# Mutating a minibinder against an Hpt domain-containing protein

The starting design is an 81-residue helical minibinder that lays its second and third helices against its target, an Hpt domain-containing protein from a Gammaproteobacteria bacterium.

Target sequence: MTEFSGGDDPILRELLPGYLARREEELKMLDEALKNKDFSTLRTIGHNLFGSGGAYGLIRVSELGRQLEVAAQQADSEEIQSTIQQMREFLSNLSI

Starting binder: MTPVEKLLAFAREAYPEFLEELKGESGPQREVLADNAEDMIEIVEMGVALGSSLEHVRRLLSGFESEDNEFYVIVRRKASQ

The predicted pose of the binder on its target:
């Protein structure tokens, strides 16, 4: 079960469904970037997830974003794959 | 204009300038950066729609705060002028 610290904010409440839908779509982009060893794109996605996850109060998204950014900076494909899978599981369990 | 409306105007003015700066990036990188900038604009737009204070909107945008977030840097620069 995932914690929602931003769920009471009226701005975030209105925008959250769209944000989550775009994160679901982004999983394909993460998979493709890793397949192509596009660590620059993976790093940027990770950095953006850290920031936007924090803004939406989705602490797990922010944590996984930082994890992805660090792994991409190190070109650690195994850790990147693990991080993508953790994000996929998180989003699949989040049904709001 | 309210302070949040001024921020929205700055952000909308900055966005096409930001897109021009993305010309040197790969297709995937451009898509990611543009999507992130659009998320920021949506927050400000909703702030205007809901009559939110500038402090409230800035607090939400602080998650995007980074010297590596090119759109945030551009908007911050324009807002400080």

Helix 2 runs from target T44 and N48, past R22, to a hydrophobic patch around target I11 and L15. Helix 3 shares that patch and reaches target S52. Every structure here, and every gain, loss or tie, is computed rather than measured.

## Candidate 1: F64→Y

Binder F64, in helix 3, rests against target S52. The F64→Y mutant is predicted to bind more avidly than the starting design and becomes the current lead. Tyrosine keeps that contact and adds target A55, so its extra reach may help here.

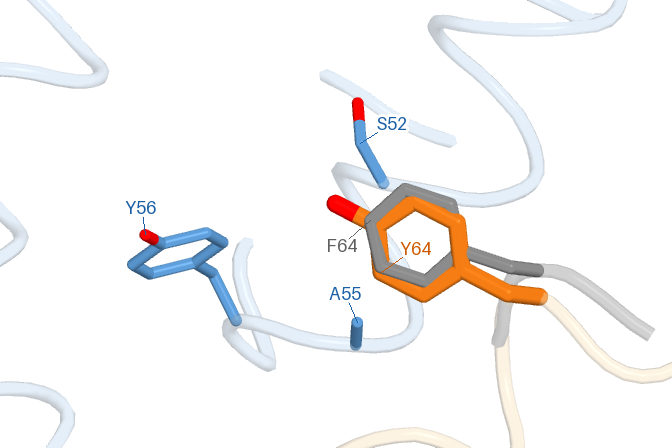
F64→Y beside target S52, A55 and Y56, with the old side chain gray, the new one orange and target residues blue. Here and below, any dashes link polar atoms that lie close in one sampled model; the discussion ignores those that don't recur across predictions.

## Candidate 2: E42→D, G63→P, S80→A

Binder E42 touches target L15 and forms a salt bridge with R22. Binder G63 grazes target G51, G54 and A55, while binder S80 has no lasting contact. The variant shows improved predicted binding and is carried forward. D42 still touches L15, and P63 settles onto the patch that glycine skimmed. Proline plausibly fills space over these small residues, though its contribution is not isolated.

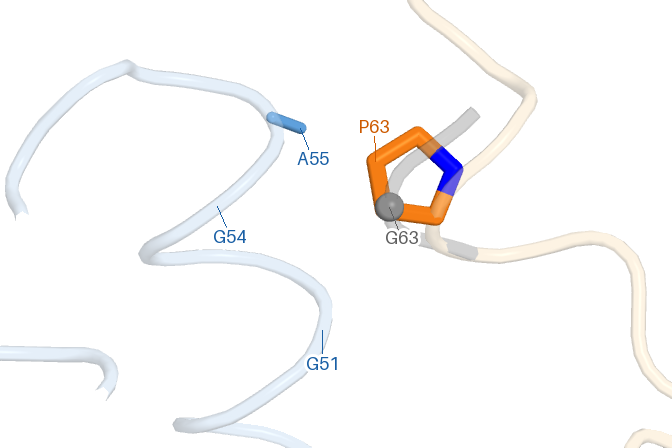
G63→P beside target G51, G54 and A55.

## Candidate 3: E31→R, D35→T, E70→P

In helix 2, E31 lies on target M29, and D35 pairs with target R22 and R23 near the like-charged E26. Binder E70 lies outside the interface. This variant is expected to bind far less tightly than the current lead, which stands. R31 keeps M29, T35 only brushes its neighbours, and binder Y64 loses target A55. The missing salt bridges may matter in this particular combination.

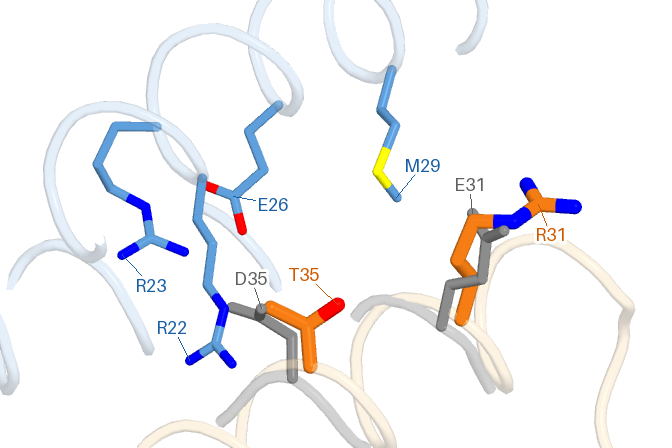
D35→T and E31→R beside target R22, R23, E26 and M29.

## Candidate 4: Q29→I, V32→A, E38→Q, E70→P

Binder Q29 hydrogen-bonds to target T41 and T44, and V32 touches target M29, T44 and I45. Binder E38 and E70 lack steady partners. This one is a keeper, modelled to bind better. I29 lies on target S40 and T41, binder P28 gains T41, and the backbone of A32 bonds to target N48. A smaller residue at 32 may let helix 2 sit more snugly.

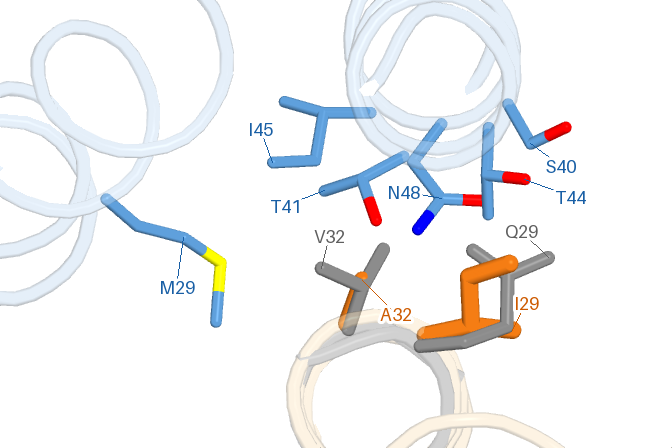
V32→A and Q29→I beside target M29, S40, T41, T44, I45 and N48.

## Candidate 5: P28→M, A32→D, D35→E

Binder P28, A32 and D35 meet target T41, N48 and the R22/R23 pair, respectively. The mutations leave the predicted hold far looser and are discarded. M28 reaches more of the target and E35 keeps its salt bridges, but binder D42 loses its bridge to R22. D32 brings another negative charge near target E26, a likely source of repulsion.

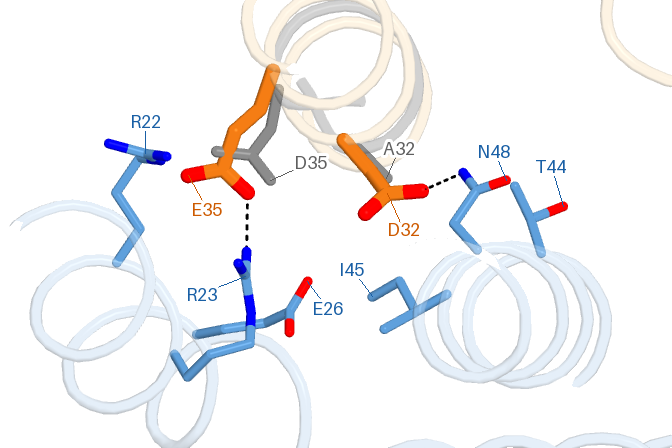
D35→E and A32→D beside target R22, R23, E26, I45 and N48.

## Candidate 6: P28→L, D35→Q, D42→F, M46→N

Binder P28 touches target T41, D35 and D42 both pair with target R22, and M46 covers target I11, E14 and L15. The mutant is predicted to bind far less avidly, so the current lead stays. L28 shifts to target M29, E32 and A33. Neither Q35 nor F42 can form a salt bridge, and N46 loses E14. Lost charge pairing and thinner hydrophobic cover may both contribute.

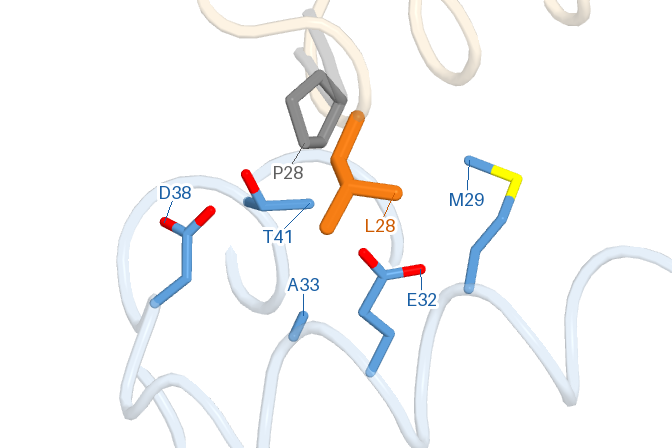
P28→L beside target M29, E32, A33, D38 and T41.

## Candidate 7: I29→V, A32→S, V57→I

Binder I29 sits on target S40 and T41, A32 bonds to target N48, and V57 skims target I11. The variant shows reduced computed binding and is set aside. S32 adds a hydrogen bond to N48 and I57 stays marginal, but V29 loses S40. That loss, with the broken bridge from binder D42 to target R22, may outweigh the new bond.

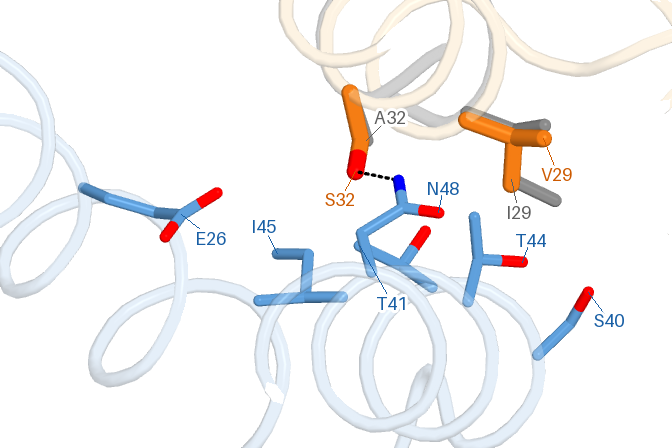
A32→S and I29→V beside target S40, T41, I45 and N48.

## Candidate 8: I29→P, E31→D, D35→E, M46→S

Along helix 2, I29 meets target S40 and T41, E31 meets M29, D35 the arginine pair, and M46 the hydrophobic patch. The variant is expected to bind far less tightly and is not kept. E35 preserves its bridges and S46 bonds to target E14, but P29 loses S40, D31 scarcely reaches M29, and S46 leaves target L15. Shortening several side chains probably sacrifices too much packing.

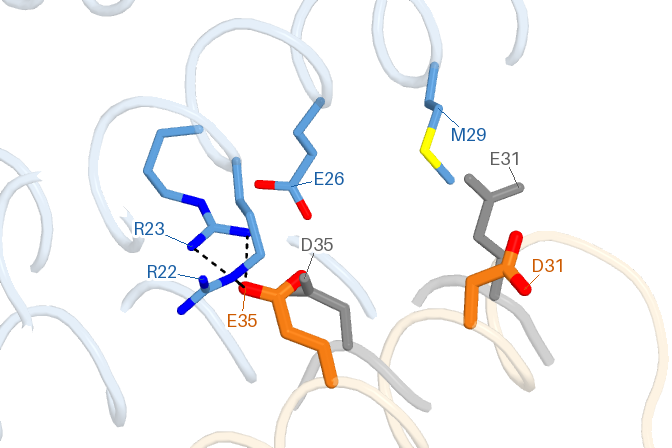
D35→E and E31→D beside target R22, R23, E26 and M29.

## Candidate 9: L33→Q, D35→T, D68→K, N69→S

Binder L33 rests on target T44, and D35 bridges target R22 and R23. In a binder loop, D68 bonds to target H47 while N69 has no stable partner. The verdict is to keep it, as predicted binding is better.

Q33 retains T44 and hydrogen-bonds to target N48, which loses its bond to binder A32. Binder T35 and Q38 lean on R22, D39 gains target Y19, and neither K68 nor S69 engages the target. The new contacts, with less negative charge near target E26, may repay the lost salt bridges. D35→T also appeared in candidate 3, so the accompanying mutations evidently matter.

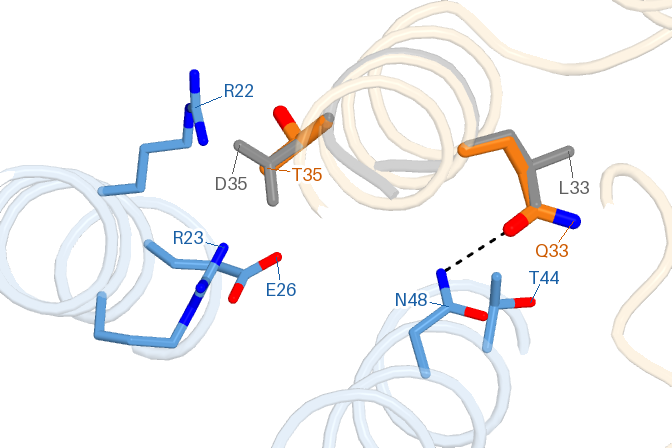
D35→T and L33→Q beside target R22, R23, E26, T44 and N48.

## Candidate 10: P28→G, N36→D, Y64→F, E67→A

Binder P28 touches target T41, N36 bonds to target N48, and Y64 covers target G51, S52 and A55. Binder E67 lies on target H47 and F50 and pairs with R66. The modelled hold stays about as it was, and the current lead remains. G28 makes little contact, D36 loses the hydrogen bond, and A67 trades the salt bridge for a backbone bond to H47. F64 keeps tyrosine's contacts, suggesting the hydroxyl is dispensable in this setting.

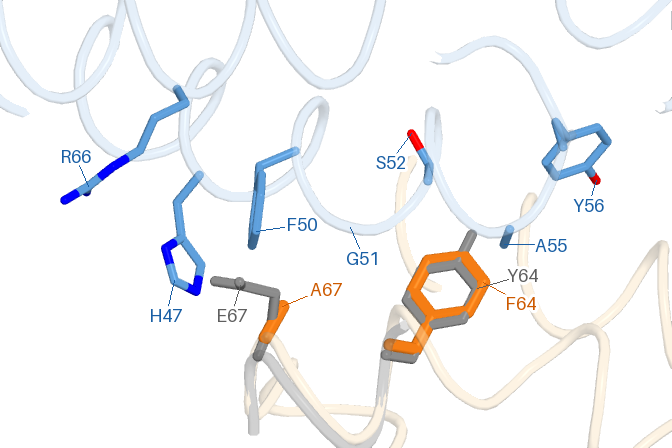
Y64→F and E67→A beside target H47, F50, S52, A55 and R66.

## Candidate 11: E31→R

Binder E31 lies against target M29. The mutant is predicted to bind much as the current lead does and is not adopted. Arginine keeps the contact, which apparently depends on the side chain's hydrocarbon stem more than its charge.

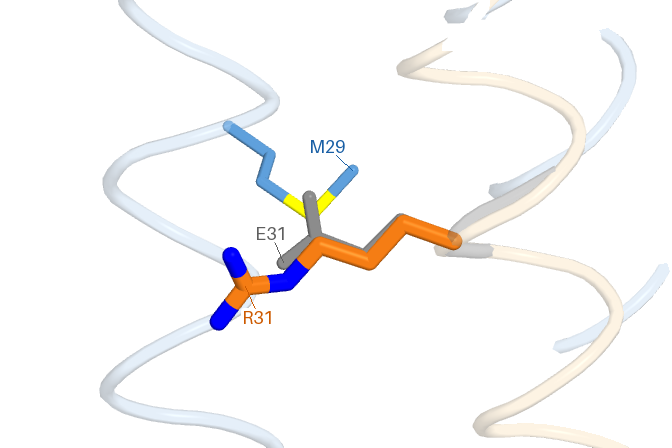
E31→R beside target M29.

## Candidate 12: E31→K, D39→N, L60→Y

Binder E31 touches target M29, D39 bridges target R22 and R23, and L60 nestles against target D9, I11 and L12. The variant shows sharply reduced predicted binding and is rejected. K31 and Y60 preserve the packing, and Y60 adds a bond to D9. N39 replaces both salt bridges with a hydrogen bond to R22. Neutralizing it is a plausible cause, although tyrosine's bulk could contribute.

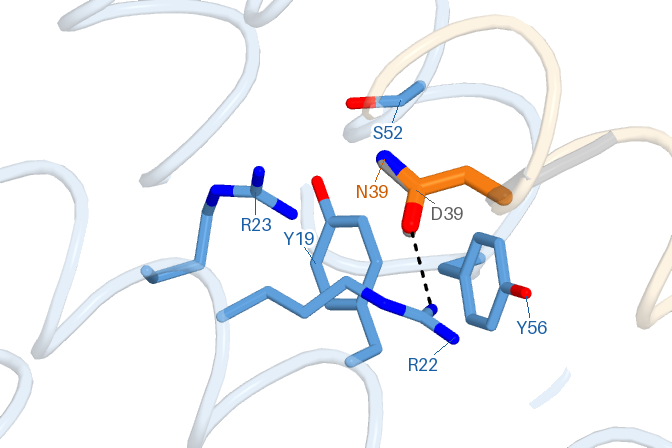
D39→N beside target Y19, R22, R23, S52 and Y56.

## Candidate 13: E31→F

Here an aromatic ring replaces binder E31, the neighbour of target M29. Taken alone, E31→F is expected to bind far less tightly, and it is abandoned. The binder cannot be placed reliably, so no contacts explain the result. A rigid ring may fit poorly where flexible, charged chains are tolerated.

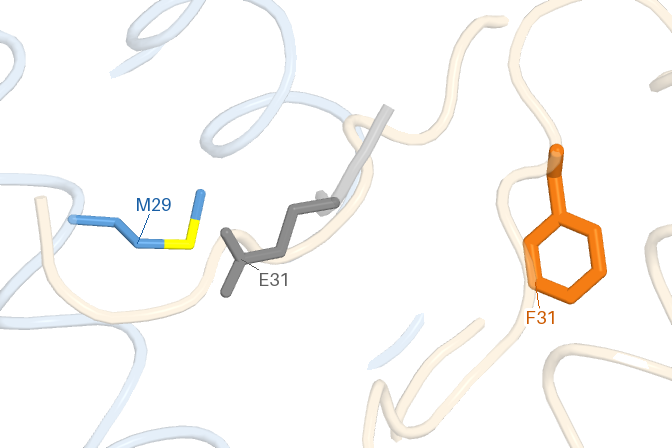
E31→F near target M29, laid onto the earlier design's pose.

## Candidate 14: E13→A

Binder E13, in helix 1, makes no lasting target contact. The prediction is no gain, no loss, and the current lead stays. Alanine is equally uninvolved, which probably explains the tie.

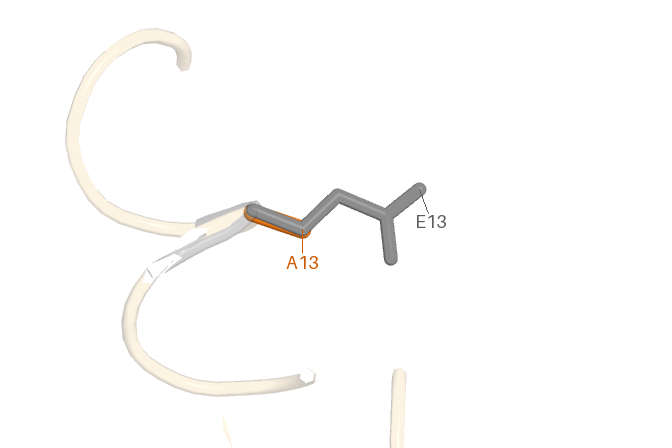
E13→A, with no target residue near enough to draw.

## Candidate 15: S26→T, A32→V, D42→Q, L60→R

Binder loop residue S26 grazes target T41, A32 touches target I45, D42 meets target L15 and R22, and L60 covers target D9, I11 and L12. The mutations leave the computed hold far looser and are discarded. No dependable arrangement emerges, so the cause is uncertain. Putting a charge on the hydrophobic patch while removing a salt bridge could be costly.

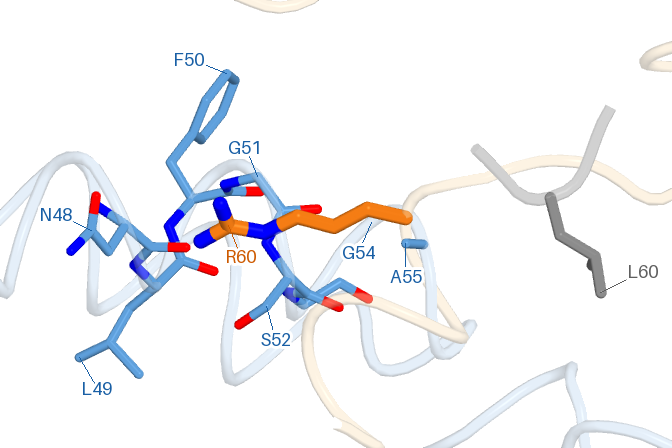
L60→R laid onto the earlier design's pose, with target N48 through A55.

## Candidate 16: M46→R

Binder M46 spans target I11, E14 and L15. The mutant is predicted to bind about as avidly as the current lead, which is retained. Arginine covers the same residues, suggesting that its long stem substitutes for methionine in a way asparagine and serine do not.

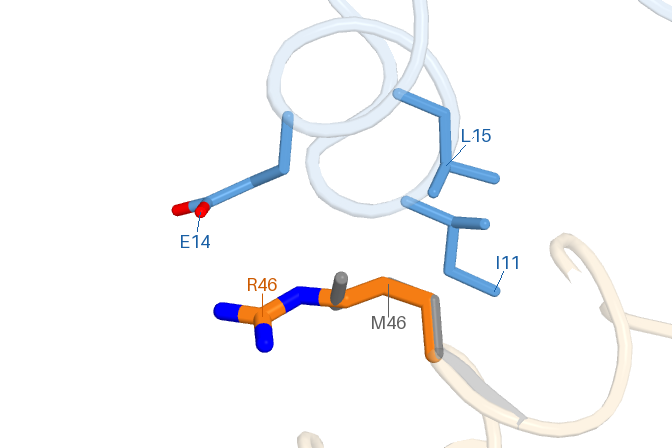
M46→R beside target I11, E14 and L15.

## Candidate 17: E31→R, A32→E, L60→I, P63→K

Binder E31 and A32 touch target M29 and I45, respectively. In helix 3, L60 covers target D9, I11 and L12, and P63 covers target G54 and A55. The variant shows reduced modelled binding and is dropped. K63 gains target F50 and G51, but R31 leaves M29, I60 loses D9, and binder D39 loses target Y19 and Y56. Binder E32 approaches target E26, again suggesting repulsion.

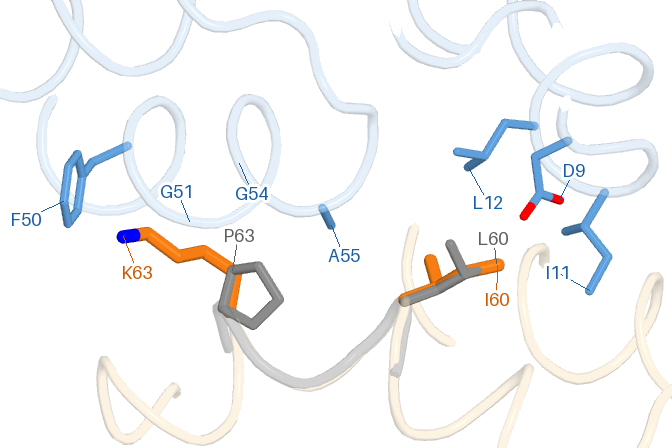
L60→I and P63→K beside target D9, I11, L12, F50, G54 and A55.

## The resulting design and what the target favors

Candidate 9 is the best overall, with far better predicted binding than the start. It carries Q29→I, V32→A, L33→Q, D35→T, E38→Q, E42→D, G63→P, F64→Y, D68→K, N69→S, E70→P and S80→A.

Final binder: MTPVEKLLAFAREAYPEFLEELKGESGPIREAQATNAQDMIDIVEMGVALGSSLEHVRRLLSPYESEKSPFYVIVRRKAAQ

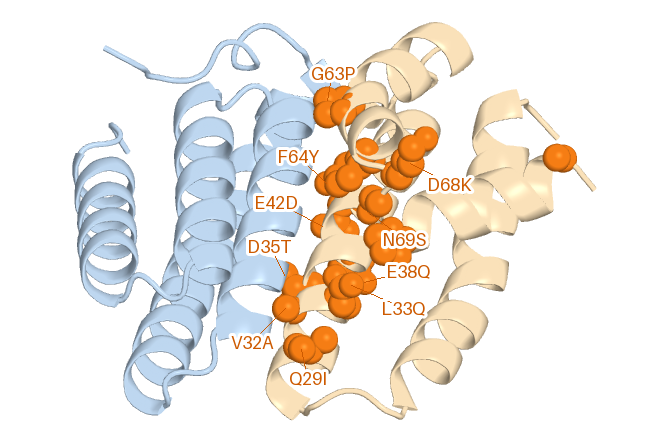
The final complex, with the target pale blue, the binder pale orange and side chains that differ from the start as orange spheres.

The predictions favor acidic residues at binder positions 39 and 42, facing the target's arginines, and hydrophobic cover from binder I43, M46, L50 and L60 around target I11 and L15. Position 46 also accepts a long, charged side chain. Earlier in helix 2, they favor isoleucine at 29, a small residue at 32, and glutamine at 33 to bond with target N48. Proline at 63 and an aromatic ring at 64 suit the small residues around target A55.

The predictions discourage phenylalanine at binder position 31. Less certainly, because these mutations come in groups, they also argue against an acid at 32 near target E26, shorter side chains at 29 or 46, neutralizing 39 or 42, and replacing binder L60.